Designing a minibinder against a Vallitalea sigma factor

A phenylalanine sits beside a tyrosine on a helix of our target, an RNA polymerase sigma factor from Vallitalea. Around its ring lie aliphatic side chains bordered by polar and charged ones, and facing them is a minibinder of 71 residues. The structures and binding effects we discuss may be plausible, but all are computed, not measured.

The target sequence: MQTDEKLIKNIISGDEEALNLLVKKYYNLVYGFVYRKMGDYHKSYDITQEIFIKVIKSIKKYKHKKNFINWLLKIAVNHCNDYYRSSKNKEDVSIDNFYDITSSSNPYEEVLNKTDSEIIRKLVLSLPDYQRDVIILRFYNDLKFKEIAFITKSSESTAKSRYRQGINRLKLLIKEEEHFE

The starting binder: DLYDFVLRVFLKLDDHGVPPHDIRFVIRLLVEFNPGEGAREIIERIISAAKKRGRDELAEAVTEAASRVLR

Here is the predicted structure of the unmutated complex.
Amino acid sequence: MQTDEKLIKNIISGDEEALNLLVKKYYNLVYGFVYRKMGDYHKSYDITQEIFIKVIKSIKKYKHKKNFINWLLKIAVNHCNDYYRSSKNKEDVSIDNFYDITSSSNPYEEVLNKTDSEIIRKLVLSLPDYQRDVIILRFYNDLKFKEIAFITKSSESTAKSRYRQGINRLKLLIKEEEHFE
Amino acid sequence: DLYDFVLRVFLKLDDHGVPPHDIRFVIRLLVEFNPGEGAREIIERIISAAKKRGRDELAEAVTEAASRVLR
């Protein structure tokens, strides 16, 4: 099994097989983050592809030897934030309709829809964006606050504060949902 | 009661398959709400209750998630 550093060296030298292995290795991590952050499964496939295109274009600039995952997730967070700004420009409605027609053959999307817990999705999507990012990165990616701060372009103390705010909000939401049906 | 709430959530998750990431999410919340021995006691009660209900896959998923969160 090759390390990320070795795969990246090979990708930089033009090895298409190394690129395919890296994408395959990290696809579920990126897609899972996008899906939990954005909540729109119709767009998550395309957004994930756009993130990997940015990763490939930026791979020669990767200088952080010890943690490719953190660098990858930083690109994902930045791209999702940029996507929100771009979607304000009113071109997304017709694209969403086309994605429904063509996305019926996406097997990864079908697996996620079958295993998606409405309870967990509702809790995560109810958080304000900055709190949501920290909760996702902490809970699903097992990252330390220094790593989350790097990924979200914040201080460690800000990341901890956002985390605590997110936990407190989840406490309130769980009290409201205490009696399911 | 936190125990009753978490058990009901896990039973609903089990009704739709046992997604490991979602089980870990709830276990992490439980630990944040009850740090220390309180979370362990609730988790052990949940595992026992799942086995008593014939939900062995859920019990195994909760055991595994707890071992990762509580190490």

That phenylalanine is target F139, and the binder's second helix meets it with F25, R28 and L29. On the same helix, D22 rests against target I120, E32 reaches target Y163 and R164, and F33 covers target K171 and I174. The binder's first helix adds contacts from F5, R8, V9 and K12. Each variant is made from and compared with the reference, meaning the best design so far.

Would R8Y with D22W be expected to mature affinity? No, predicted affinity erodes badly. In the reference, R8 hydrogen-bonds to the backbone of target E178, and D22 lies against target I120. With bulky aromatics replacing both charged residues, the binder cannot be placed reliably, so we cannot tell which change does the harm.

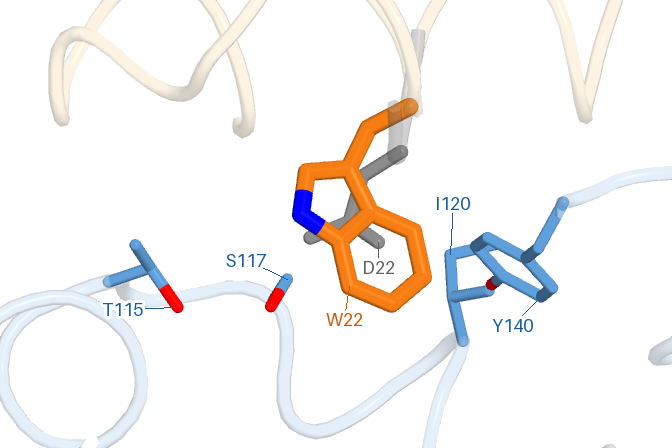
D22W near target S117, I120 and Y140, with the old side chain gray, the new one orange and target residues blue. In every panel, a dashed line is a polar contact in that particular model; a bond that most other predictions lack is treated as absent in the text.

What is the predicted effect of F25Y with E32Y on binding? Negative. F25 nestles among target I120, V124, F139 and Y140, where an added hydroxyl may be costly to bury. E32 forms a salt bridge with target R164, which tyrosine cannot do. Both explanations are inferences, since the variant has no dependable bound structure.

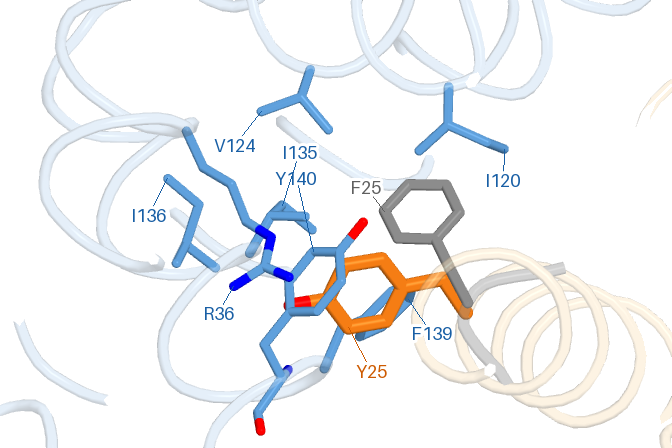
F25Y, laid onto the reference pose, among target I120, V124, F139 and Y140.

True or false: R24Q, V26L and R28Y together weaken predicted binding. False, they strengthen it. On the second helix, R24 only grazes target D142, whereas Q24 hydrogen-bonds to it and to the F139 backbone. The longer L26 settles against target I120, which valine scarcely reaches. Y28 trades a salt bridge with target D142 for a hydrogen bond and lies against R138 as well as F139. The credit cannot be divided, and all three enter the reference.

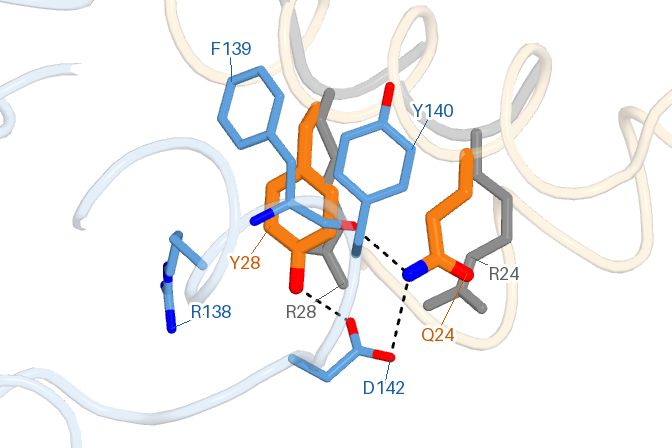
R28Y and R24Q beside target R138, F139 and D142.

We need a binder at least as good as the reference. Does a variant with H21G, Y28A and F33I clear that bar? No, it is predicted to fall short. G21 loses histidine's hydrogen bond to target R36 and most of its contact with Y140. A28 merely brushes target F139. Where F33 touches target I167, L170, K171 and I174, isoleucine keeps only K171. New contacts from binder L13 and D22 apparently cannot offset so much trimming.

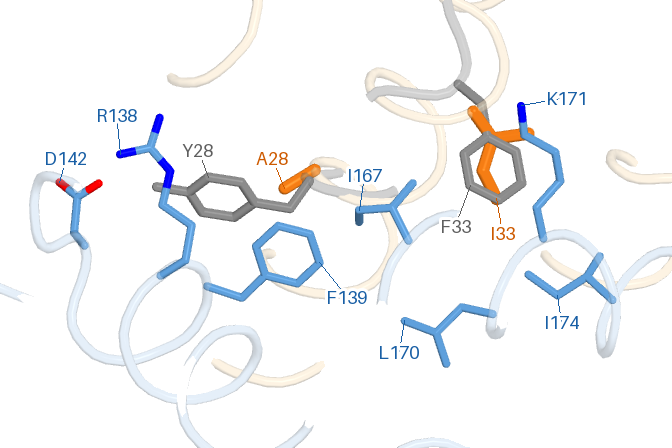
F33I and Y28A with target F139, D142, K171 and I174.

Would H21Q, L29H and F33I count as affinity maturation? No, modelled affinity drops steeply, and no trustworthy complex emerges. L29 normally sits among target F139, L170 and I174, greasy company that probably suits a polar histidine poorly. But the rings of H21 and F33 disappear too, so we cannot blame L29H alone.

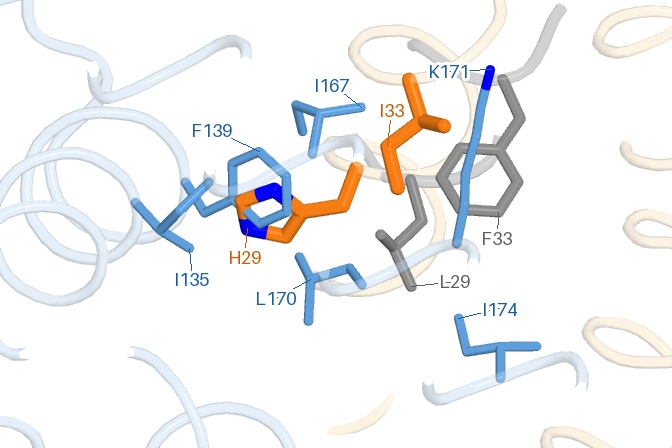
L29H and F33I, laid onto the reference pose, near target F139, L170 and I174.

What does P19N do to computed binding? Improves it. Proline, in the loop before the binder's second helix, simply touches target T115. Asparagine keeps that contact and adds a hydrogen bond to the T115 backbone. A polar amide plausibly makes better use of this edge of the site, and N19 joins the reference.

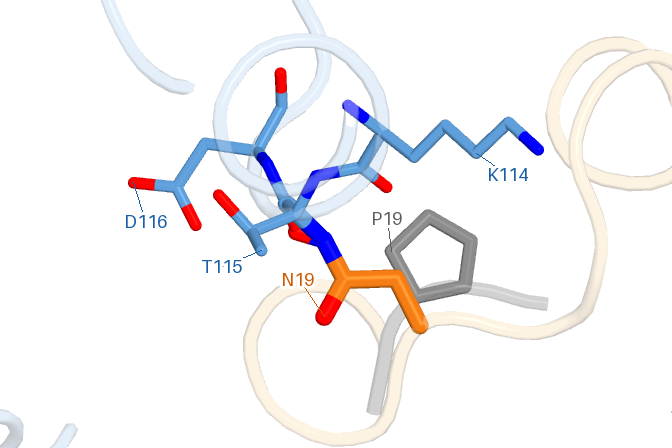
P19N beside target K114, T115 and D116.

True or false: E32Y by itself makes a weaker binder in the predictions. True, and much weaker. Glutamate hydrogen-bonds to target Y163, leans on Y163 and I167, and pairs with the positive R164. Tyrosine removes the charge and adds bulk, and either could explain the loss. The variant's placement is too uncertain to decide between them.

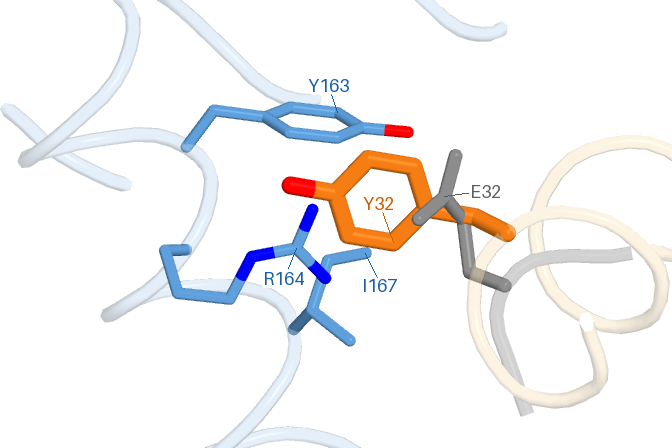
E32Y, laid onto the reference pose, with target Y163, R164 and I167.

Does F5E with F33Y at least match the reference? No, its predicted binding falls far below. F5, on the first helix, covers target I119, L123 and I174, while F33 meets target K171 and I174. Bringing a charge and a hydroxyl to this largely nonpolar surface is probably unfavorable, though there is no reliable complex to inspect.

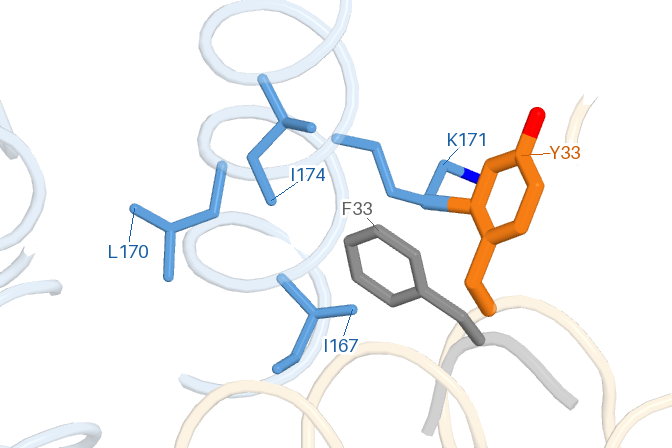
F33Y facing target I167, L170, K171 and I174.

Should we expect K12E with H16K to mature affinity? Yes, computed affinity rises. In the reference, neither first-helix residue holds a steady contact. Now E12 lies along target S117, E118 and I119, hydrogen-bonding to the serine and to the backbone of the other two, as suits a carboxylate. K16 touches target T115 and bonds to the D116 backbone, and binder F25 gains target L123. Both changes are carried forward.

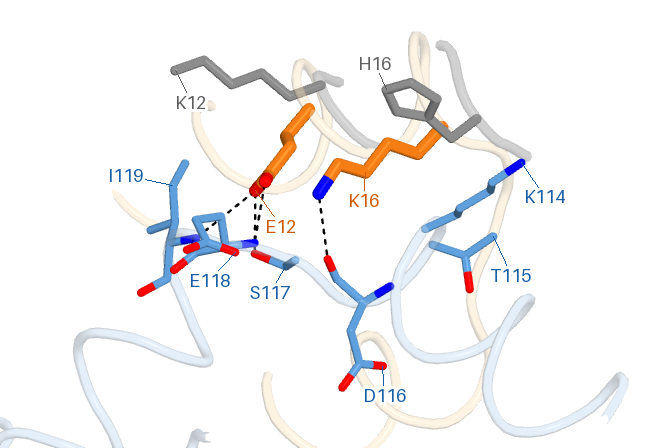
K12E and H16K along the target stretch from K114 to I119.

Which word describes the modelled effect of D22F with F33V? Negative, strongly so. F22 still touches target S117 and I120 and removes a negative charge near D116, but it gives up aspartate's hydrogen bond to the S117 backbone. V33 retains target K171 while losing L170 and I174. Binder K16 also loses its backbone bond, and new contacts near the target's C-terminus do not appear to compensate.

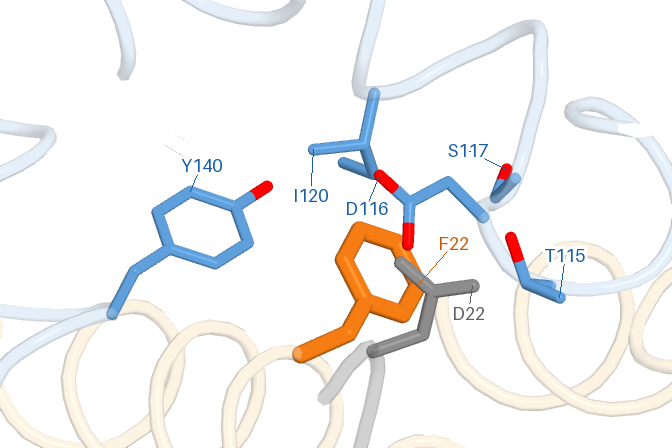
D22F among target D116, S117, I120 and Y140.

True or false: K16P weakens predicted binding. True. Lysine's contacts with target T115 and the D116 backbone vanish, and proline makes no lasting ones. Binder E12 also lets go of target S117, and binder V9 of target I120. Proline lacks the backbone hydrogen that a helix uses, so it may disturb the first helix more widely.

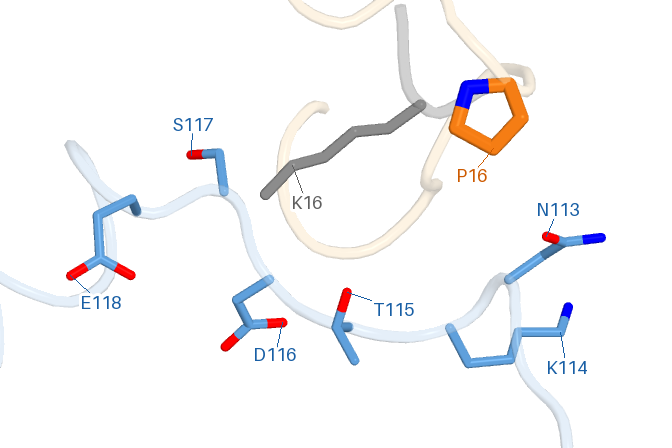
K16P near target T115, D116 and S117.

If the reference sets the bar, does D1S with V9A clear it? Yes, and it is predicted to surpass it. S1 keeps the binder's backbone hydrogen bond to target E178 while removing a like charge beside it. A9 touches target I119 and I120 just as valine does. Elsewhere, binder L13 meets target S117, and binder D22 bonds to target Y140 and no longer sits close to D116. Less repulsion or a closer fit could be responsible, and both changes stay.

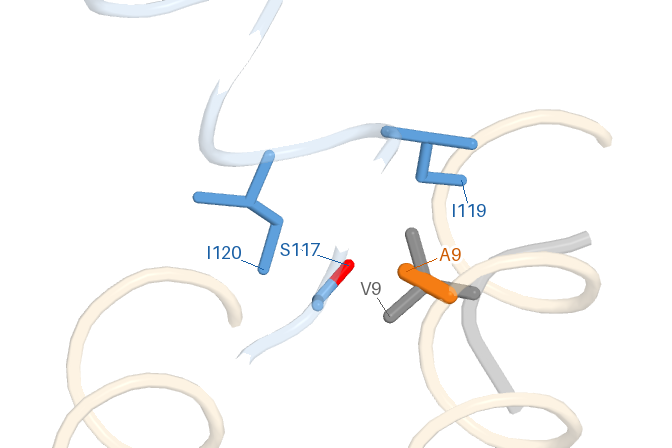
V9A against target S117, I119 and I120.

Is D22N with F33I an affinity-maturing pair? No, it erodes predicted affinity severely. D22 hydrogen-bonds to target Y140 and the S117 backbone, whereas N22 bonds to the target's T115 backbone instead. At the other end of the second helix, I33 loses target L170 and I174. Both ends change their hold at once, so either may contribute.

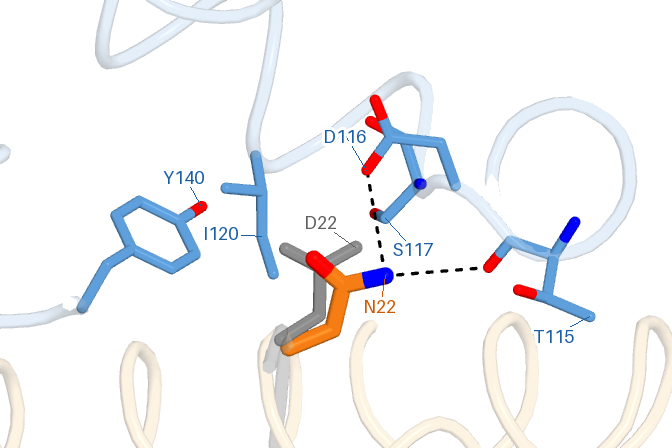
D22N with target T115, S117, I120 and Y140.

What effect on binding is expected from L13M, D22N and R68E? Negative. M13 loses leucine's contact with target S117. N22 still touches target I120 but makes none of aspartate's hydrogen bonds. On the fourth helix, R68 only skims target D142 and E68 has no steady partner, so the visible losses lie mostly with the other two changes.

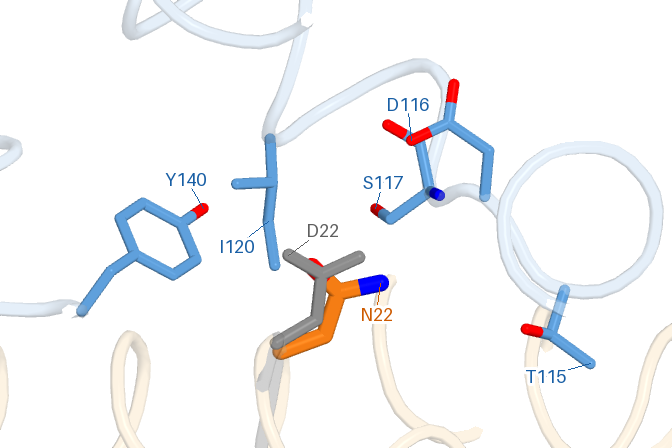
D22N beside target S117, I120 and Y140.

True or false: D22N with G36R gives a weaker modelled binder. True, by a wide margin. Binder position 36, in a loop, makes no steady contact before or after. N22 bonds to the backbone of target T115 and S117 but not to Y140, while binder A9 loses target I120 and binder L13 loses target S117. Suspicion falls on D22N, although replacing a loop glycine could also strain the binder's fold.

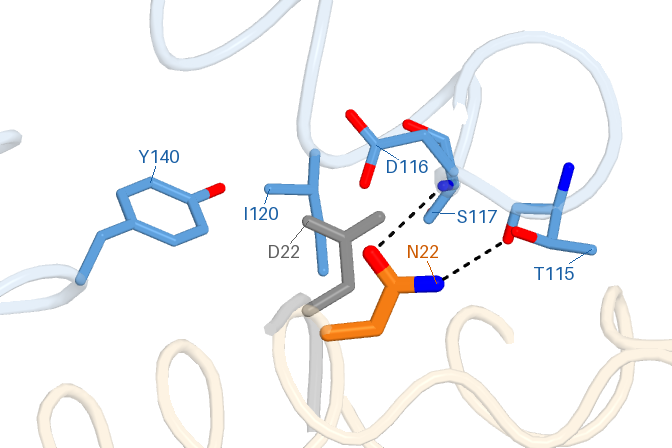
D22N near target T115, D116, S117 and Y140.

Does a variant with V18I and D22N measure up to the reference? No, it is predicted to fall far short. Neither valine nor isoleucine at this loop position holds on to the target. N22 again finds the target's T115 and S117 backbone and misses Y140, and binder A9, E12 and L13 each shed contact. The pattern suggests that the carboxylate helps seat the binder in a way the amide does not.

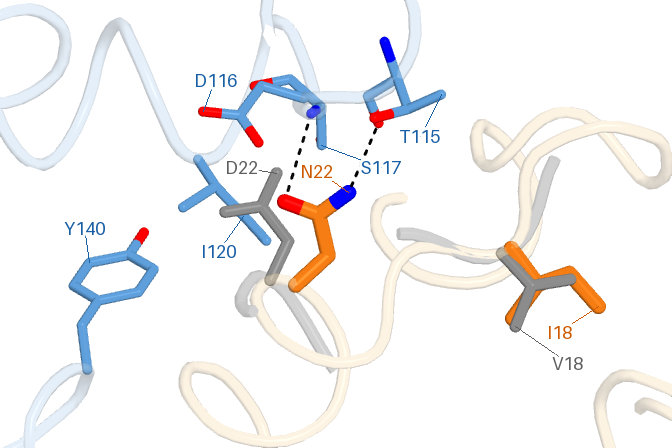
D22N and V18I with target T115, S117, I120 and Y140.

Would F33I alone be an affinity-maturing change? No, computed affinity declines. The ring spans target L170, K171 and I174, while the shorter, branched isoleucine reaches only K171. Binder L29 picks up target L170 but loses F139. Lost hydrophobic coverage is the likely cost. The decline is milder than with D22N added, which suggests that D22N carries a penalty of its own.

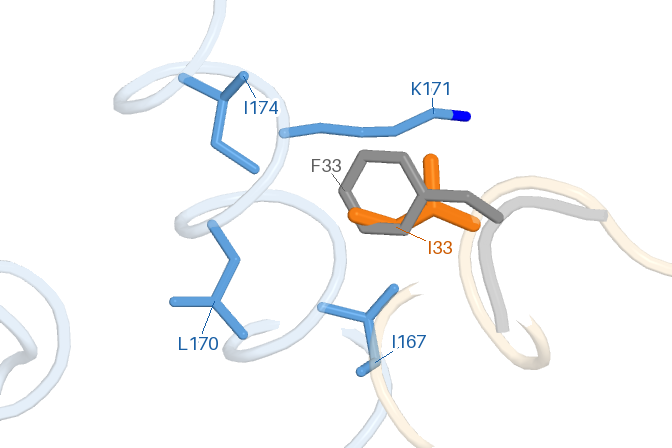
F33I opposite target I167, L170, K171 and I174.

The best design overall therefore carries D1S, V9A, K12E, H16K, P19N, R24Q, V26L and R28Y. It is predicted to bind far better than the start, with a confidently modelled interface.

Its sequence: SLYDFVLRAFLELDDKGVNPHDIQFLIYLLVEFNPGEGAREIIERIISAAKKRGRDELAEAVTEAASRVLR

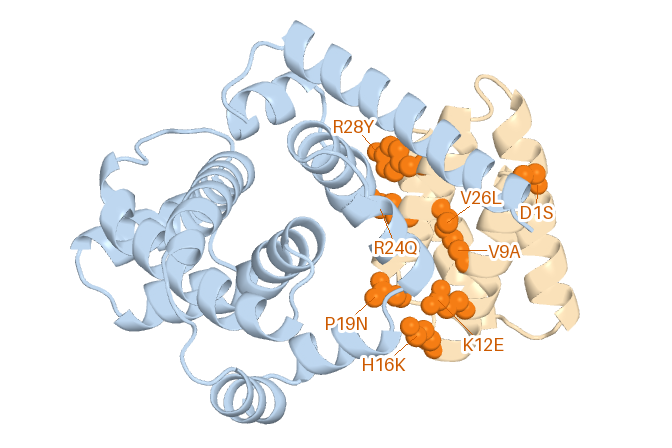
The final complex, with the target pale blue, the binder pale orange and side chains that differ from the start as orange spheres.

So what does this target want? The predictions favor a hydrophobic center, with binder F5, A9, F25, L26, L29 and F33 covering target I119, I120, L123, F139, L170 and I174. They favor acidic side chains at binder position 22, facing target S117 and Y140, and at 32, facing target Y163. Around the rim they favor hydrogen bonding, from binder E12, K16 and N19 to target T115 through E118, and from binder Q24 and Y28 to target F139 and D142, though several of these gains come only as groups.

The predictions argue against isoleucine at 33, tyrosine at 32 and proline at 16, each tested alone. On the less direct evidence of combined changes, they also favor keeping aspartate at 22 and the rings at 21 and 28, and keeping added polarity away from binder positions 5, 25, 29 and 33.